The target, an HTH asnC-type domain-containing protein from Candidatus Micrarchaeota, poses a problem of mixed chemistry. Its site offers a strand with backbone groups available for hydrogen bonding, beside a helical surface where nonpolar side chains lie among polar and charged ones. A binder must cover the former without leaving the latter buried and unpaired.

Target sequence: MNAPVLDGRDLALIEALRGDSRLSEKKLAKRTRIPMTTVHNRLKKLRDSGVIVQYTIRVDSAKLGRPLIAFVMVRASPGADQKKLLKFVASKEGVDEAAMVTGEFDILFRARVASMEELNELVVQELRKSDMVSDTRTMLCYELVEA

Starting minibinder, 83 residues: GDDEDRARLEELALQILEQADPIAQYARERAREGASRTRISYELVDADGRTVASLDFRIDDGEVSSDPYAGLDPDLRRRLRAR

Predicted starting complex, target first:
Amino acid sequence: MNAPVLDGRDLALIEALRGDSRLSEKKLAKRTRIPMTTVHNRLKKLRDSGVIVQYTIRVDSAKLGRPLIAFVMVRASPGADQKKLLKFVASKEGVDEAAMVTGEFDILFRARVASMEELNELVVQELRKSDMVSDTRTMLCYELVEA
Amino acid sequence: GDDEDRARLEELALQILEQADPIAQYARERAREGASRTRISYELVDADGRTVASLDFRIDDGEVSSDPYAGLDPDLRRRLRAR
Repeated sequence: MNAPVLDGRDLALIEALRGDSRLSEKKLAKRTRIPMTTVHNRLKKLRDSGVIVQYTIRVDSAKLGRPLIAFVMVRASPGADQKKLLKFVASKEGVDEAAMVTGEFDILFRARVASMEELNELVVQELRKSDMVSDTRTMLCYELVEA
Repeated sequence: GDDEDRARLEELALQILEQADPIAQYARERAREGASRTRISYELVDADGRTVASLDFRIDDGEVSSDPYAGLDPDLRRRLRAR
């Protein structure tokens, strides 16, 4: 499968959308100084090729009642299907990213929860219902910067 | 500021330590059920890399081991007991 060919105009449109993904094609054309018909065609190319995966929003999880952020490292039980465990972890409410990682642990995920009680329920009880979790190490986040 | 950051860290530490009894109860239940080796740990570290609070529960060969209060700042321990 060939990677899509991107040029400076494609990259400029991506950067403008990173700043404000609700910009109309007209406003994108004005801001990037790219003709509007070109903007239309390039955005279609970026979406169809999968360079733009989706449009989404970033929310302040504290204002949504989930002020606690934690990073959790998970060691899988011997013989566990780690890809299945990754999907199980990613399916849990409050988990917004999960990855298989190298090193002492197998999975790293981030969770946003309302309280330490909710975090405990997730990490100690909910995850262990799968019988695929051996060890967890939870690190509370007191400062987070998202680019 | 630094005072606000420190206060937030200390409140998080107290919240972690309040989970000691619930986690210990879970660990004892797992041990009675014959659970194989498992480890549950929580850690809060300050900007200098020093541990502010931690919990570390291990089930090994049917035995539960932990000492959530070892090395705990005496002031935080007093505040925890007051809550």

The binder pairs its first strand with target residues Ser134 to Leu140, while its first helix reaches from target Tyr142 past Met116 to Arg128. Below, residues numbered above 100 are the target's, and the rest are the binder's unless marked. All structures are computed, and every effect on binding reflects a prediction model's assessment of the interface rather than a measurement. Each mutant is compared with the parent, the best design so far.

## Mutant 1: positions 26, 40 and 45

Phenylalanine in place of Tyr26, leucine in place of Ile40 and alanine in place of Val45 are together expected to hurt. In the parent, Tyr26 and Ile40 both rest against target Val124 and Arg128, while Val45 grazes Tyr142. The mutant cannot be placed reliably on the target, so the cause remains open.

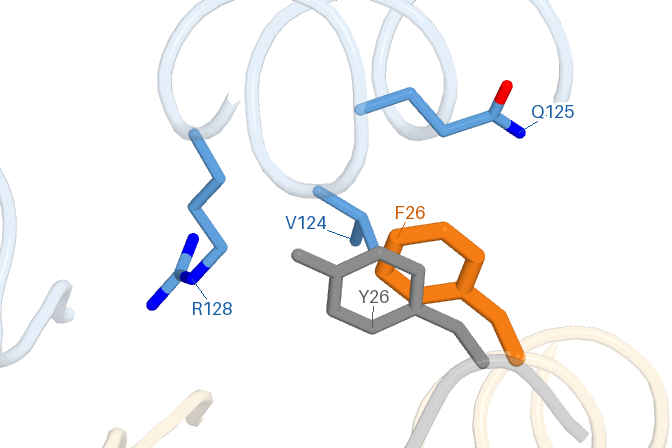
Phenylalanine in place of Tyr26 near Val124, Gln125 and Arg128, with the old side chain gray, the new one orange and target residues blue. Dashes in these pictures mark polar contacts in a single prediction; the description keeps to bonds found in a majority of the models.

## Mutant 2: positions 16, 19 and 42

With tryptophan in place of Ile16, isoleucine in place of Gln19 and valine in place of Tyr42, the design scores far below the parent. All three original residues touch target Met116, and Gln19 hydrogen-bonds to Asn120. No dependable complex emerges, but reshaping three neighbors probably spoils their shared fit.

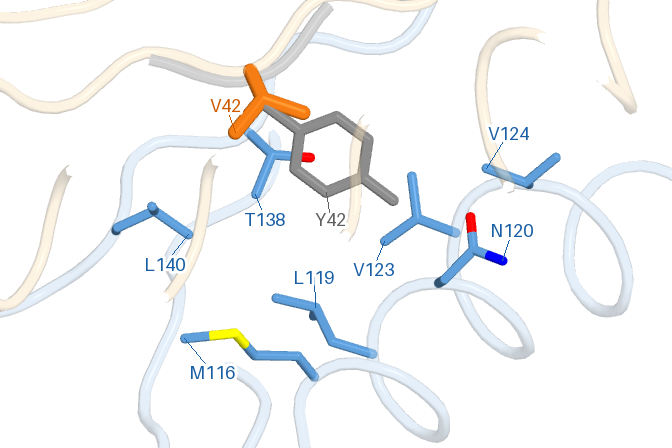
Valine in place of Tyr42, with target residues including Met116, Leu119, Val124 and Thr138.

## Mutant 3: positions 26, 27 and 38

The predicted effect of glutamate in place of Tyr26, methionine in place of Ala27 and glycine in place of Thr38 is positive. Glu26 keeps contact with target Val124 while adding a hydrogen bond to Gln125 and a salt bridge to Arg128. These plausibly outweigh the lost hydrogen bonds of Thr38, although no change is tested alone. Met27 makes no lasting contact here. This mutant becomes the parent.

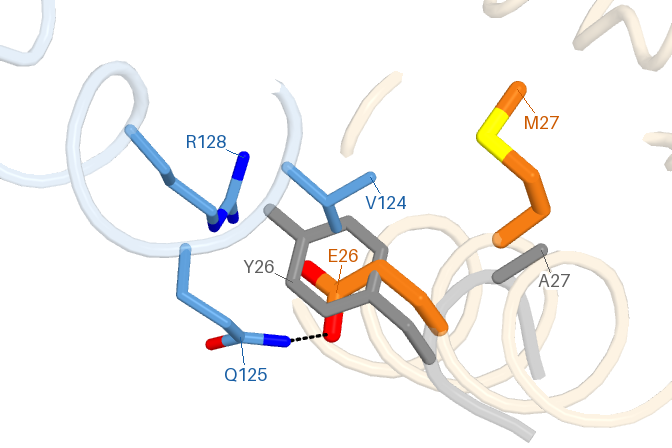
Glutamate in place of Tyr26 and methionine in place of Ala27, with target Val124, Gln125 and Arg128.

## Mutant 4: positions 23, 33 and 43

Leucine in place of Ile23, alanine in place of Glu33 and valine in place of Glu43 leave the prediction essentially unchanged, and the parent stays. Leu23 only brushes the target. The salt bridges from Glu33 to Arg128 and Glu43 to Arg137 disappear, suggesting that they contribute little, while Val43 preserves the backbone pairing.

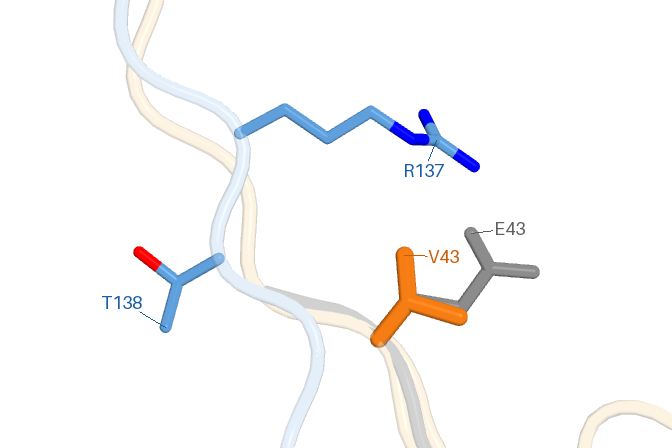
Valine in place of Glu43, beside target Arg137 and Thr138.

## Mutant 5: positions 5, 22, 32 and 43

Arginine in place of Asp5, tyrosine in place of Pro22, alanine in place of Arg32 and valine in place of Glu43 are expected to help. Arg5 lies against target Tyr142 and pairs with the oppositely charged Glu143. Where proline hardly reached the target, Tyr22 covers Asn120 and Val124 and hydrogen-bonds to Gln125; removing proline may also steady the helix. Val43 touches Arg137, and Ala32 stays off the interface. All four changes pass into the new parent.

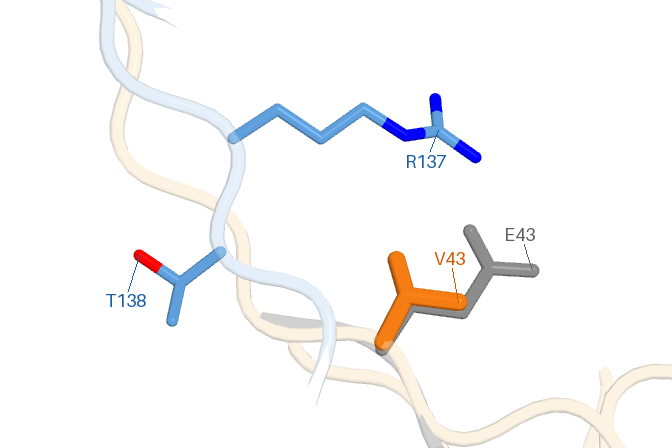
Target Arg137 and Thr138, with valine in place of binder Glu43.

## Mutant 6: positions 23, 30, 40 and 53

A mutant with leucine in place of Ile23, glutamate in place of Arg30, leucine in place of Ile40 and valine in place of Ala53 scores above the parent. Arg30 held a positive charge near target Arg128, whereas Glu30 forms a salt bridge with it. Leu40 shifts its packing from Val124 to Arg128, which Met27 now touches too. Leu23 and Val53 make little or no contact, so better surroundings for Arg128 are the likely explanation. All four changes are carried forward.

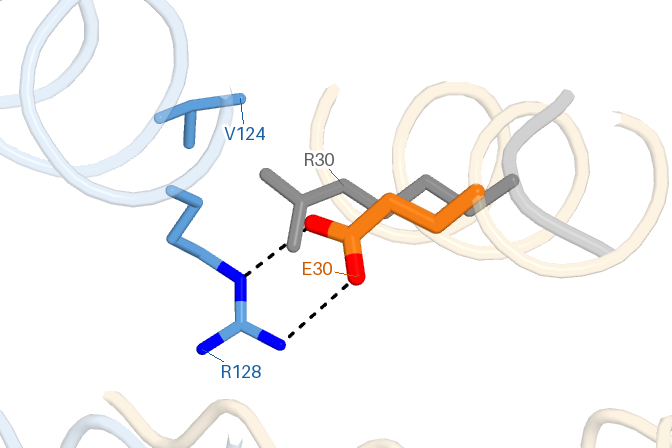
Glutamate in place of Arg30, with target Val124 and Arg128.

## Mutant 7: positions 8, 12, 30 and 42

For phenylalanine in place of Arg8, glutamine in place of Leu12, lysine in place of Glu30 and arginine in place of Tyr42, the predicted effect is strongly negative. With no trustworthy pose, the reasons must be inferred. Lys30 would return positive charge to the vicinity of target Arg128, Arg42 would bring charge toward nonpolar Met116, and the other changes alter contacts with Tyr142.

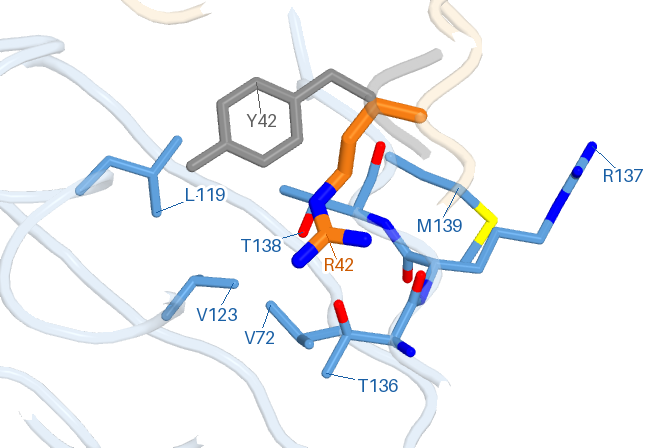
Arginine in place of Tyr42, laid onto the parent's pose near target Leu119, Val123 and Thr138.

## Mutant 8: positions 29, 30, 37 and 40

Lysine in place of Glu29, glutamine in place of Glu30 and phenylalanine in place of both Arg37 and Leu40 are expected to hurt. The salt bridges from Glu30 to target Arg128 and Arg37 to Asp135 vanish. Phe40 settles against Val123 and Val124 instead of Arg128, which also loses Met27. The new packing apparently fails to compensate.

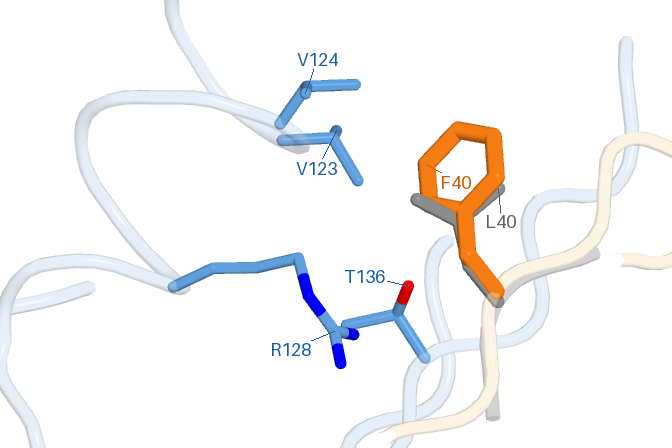
Phenylalanine in place of Leu40, with target Val123, Val124, Arg128 and Thr136.

## Mutant 9: positions 5, 15, 19 and 44

With leucine in place of Arg5, methionine in place of Gln15, asparagine in place of Gln19 and valine in place of Leu44, the mutant scores below the parent. Asn19 retains glutamine's contacts, and Met15 gains packing against target Leu68 and Met116. The cost more likely lies where Leu5 forfeits the Glu143 salt bridge, Val44 falls short of Leu140, and the Ala47 backbone releases Tyr142.

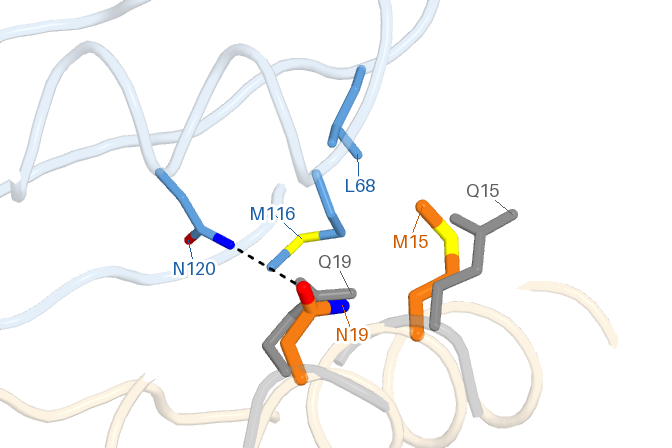
Asparagine in place of Gln19 and methionine in place of Gln15, with target Leu68, Met116 and Asn120.

## Mutant 10: positions 19, 29, 39 and 41

Asparagine in place of Gln19, tyrosine in place of Glu29, histidine in place of Arg39 and glycine in place of Ser41 are expected to hurt badly. In the parent, Arg39 and Ser41 pair with the target strand through their backbones. Flexible glycine may destabilize that pairing, although the mutant's placement is too uncertain to confirm this.

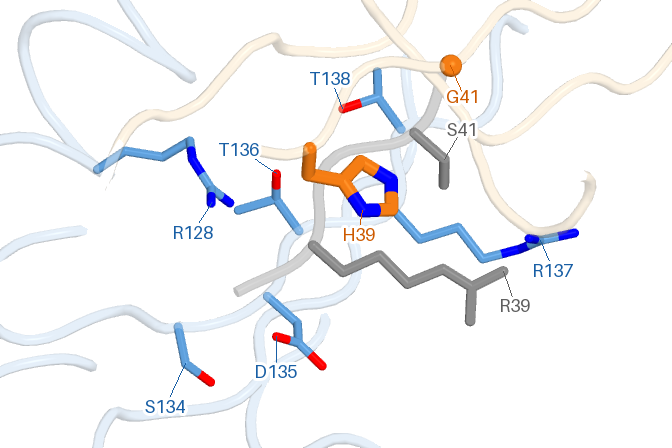
Histidine in place of Arg39 and glycine in place of Ser41, laid onto the parent's pose along target Ser134 to Thr138.

## Mutant 11: positions 5, 17, 38 and 43

Aspartate in place of Arg5, tyrosine in place of Leu17, serine in place of Gly38 and phenylalanine in place of Val43 have a negative predicted effect. Asp5 abandons target Tyr142 and Glu143, while Phe43 leans on Arg137 but loses its backbone bond to Leu140. These losses seem to outweigh gains such as the hydrogen bonds from Ser38 to Arg128 and Ser134. Tyr17 lies outside the interface.

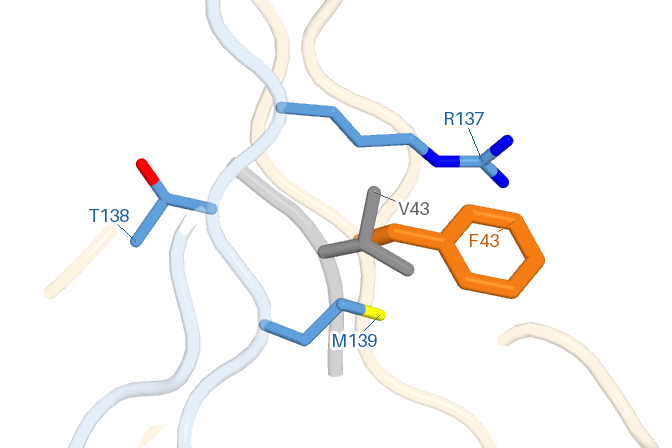
Phenylalanine in place of Val43, with target Arg137, Thr138 and Met139.

## Mutant 12: positions 22, 26, 29 and 30

The combination of leucine in place of Tyr22, aspartate in place of Glu26, lysine in place of Glu29 and proline in place of Glu30 scores far below the parent. This stretch of helix normally engages target Gln125, Arg128 and Lys129. No credible complex is obtained, but proline removes a charge partner for Arg128 and may also distort the helix.

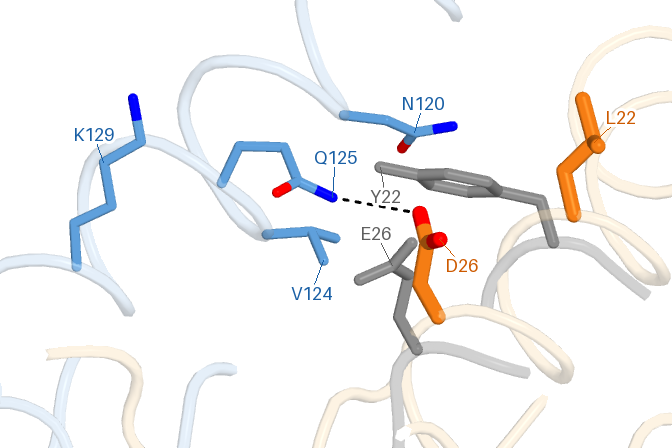
Aspartate in place of Glu26 and leucine in place of Tyr22, with target Asn120, Val124, Gln125 and Lys129.

## Mutant 13: positions 10, 15 and 73

The predicted effect of glutamine in place of Glu10, methionine in place of Gln15 and serine in place of Asp73 is neutral, so the parent is retained. Positions 10 and 73 make no persistent contact. Met15 fits more closely against target Leu68 and Met116, without evident benefit.

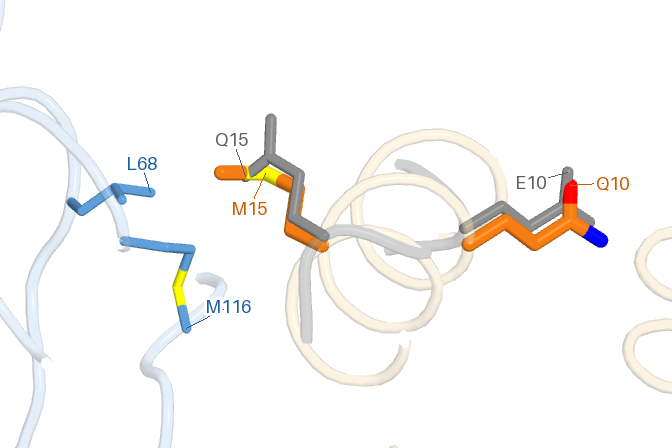
Methionine in place of Gln15 and glutamine in place of Glu10, with target Leu68 and Met116.

## Mutant 14: positions 29, 33 and 45

Isoleucine in place of Glu29, aspartate in place of Glu33 and serine in place of Val45 are expected to hurt severely. The original residues merely skim target Lys129 or Tyr142, and the mutant has no reliable pose, so contacts do not explain the result. Weaker helix and strand preferences are one possibility.

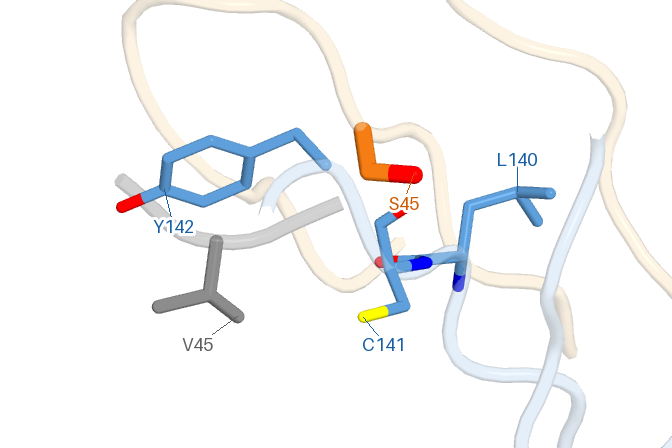
Serine in place of Val45, laid onto the parent's pose near target Leu140, Cys141 and Tyr142.

## Mutant 15: positions 5, 16, 26 and 40

With valine in place of Arg5, proline in place of Ile16, aspartate in place of Glu26 and tyrosine in place of Leu40, the predicted effect is strongly negative. All four original residues contact the target, Ile16 at Leu140. The new arrangement is uncertain, but valine cannot form the Glu143 salt bridge, and proline, lacking an amide hydrogen, may break the helix.

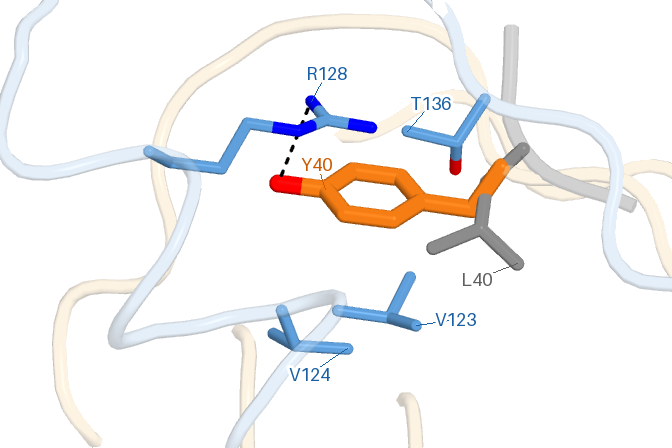
Tyrosine in place of Leu40, with target Val123, Val124, Arg128 and Thr136.

## Mutant 16: positions 5, 8, 15 and 44

A design with histidine in place of Arg5, leucine in place of Arg8, glycine in place of Gln15 and alanine in place of Leu44 scores below the parent. His5 reduces the salt bridge with target Glu143 to a hydrogen bond, and Leu8 trades a hydrogen bond to Tyr142 for packing. Leu140 loses both its contact with position 44 and its backbone bond to Val43, suggesting that this end of the strand loosens.

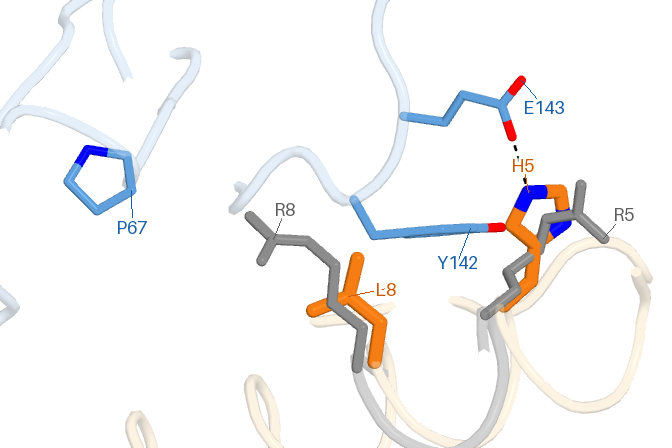
Histidine in place of Arg5 and leucine in place of Arg8, with target Pro67, Tyr142 and Glu143.

## Mutant 17: positions 3, 15 and 73

Given alanine in place of Asp3, methionine in place of Gln15 and serine in place of Asp73, the mutant scores about level with the parent and is not kept. Only Met15 engages the target, where added packing on Leu68 and Met116 again appears to matter little.

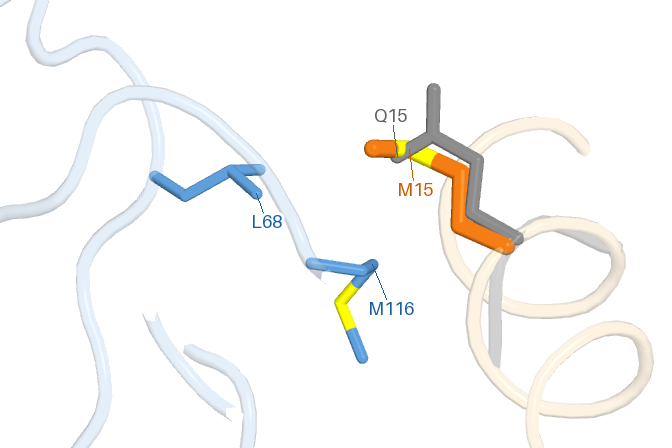
Methionine in place of Gln15, beside target Leu68 and Met116.

## Mutant 18: positions 12, 26, 37 and 42

Isoleucine in place of Leu12, tyrosine in place of Glu26, serine in place of Arg37 and valine in place of Tyr42 are expected to hurt. Ile12 and Tyr26 broaden the packing, but the salt bridges from Glu26 to target Lys129 and Arg37 to Asp135 are gone. Val42 keeps Thr138 while losing Met116 and Asn120. The extra packing seems a poor exchange.

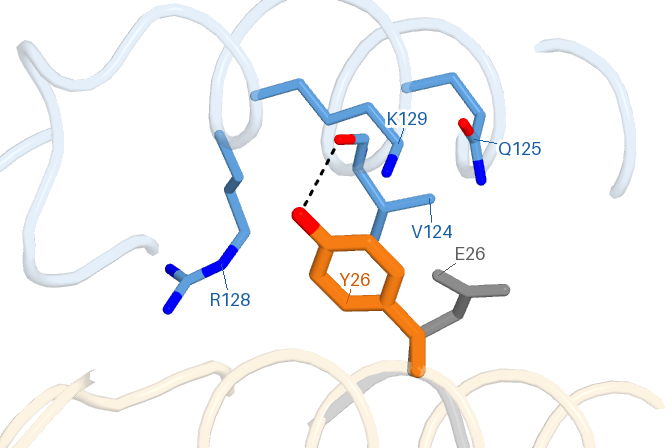
Tyrosine in place of Glu26, with target Val124, Gln125, Arg128 and Lys129.

## What the target asks of a binder

Mutant 6, which includes the changes of mutants 3 and 5, is the best overall. It scores far above the start, and its interface is predicted with confidence.

Final sequence: GDDERRARLEELALQILEQADYLAQEMREEAAEGASRGRLSYVLVDADGRTVVSLDFRIDDGEVSSDPYAGLDPDLRRRLRAR

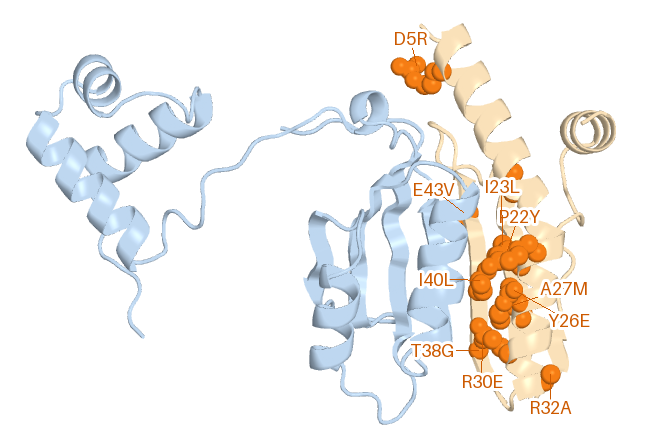
The final complex, with the target pale blue, the binder pale orange and side chains that differ from the start as orange spheres.

The predictions favor a strand paired through the backbone at binder positions 39, 41 and 43, supported by complementary charges: glutamates at 26 and 30 facing target Lys129 and Arg128, and arginines at 5 and 37 facing Glu143 and Asp135. They also favor nonpolar side chains at 9 and 12 against Tyr142, at 16 and 44 against Leu140, and at 27 and 40 against Arg128. Gln19, Tyr22 and Tyr42 combine packing with hydrogen bonds on the mixed surface around Met116, Asn120 and Gln125.

Because the changes come in groups, each individual preference is an inference. On that footing, the predictions argue against positive charge at 30, proline in the contacting helix, glycine at 41, valine or arginine at 42, a smaller side chain at 44, and aromatic bulk at 40 or 43.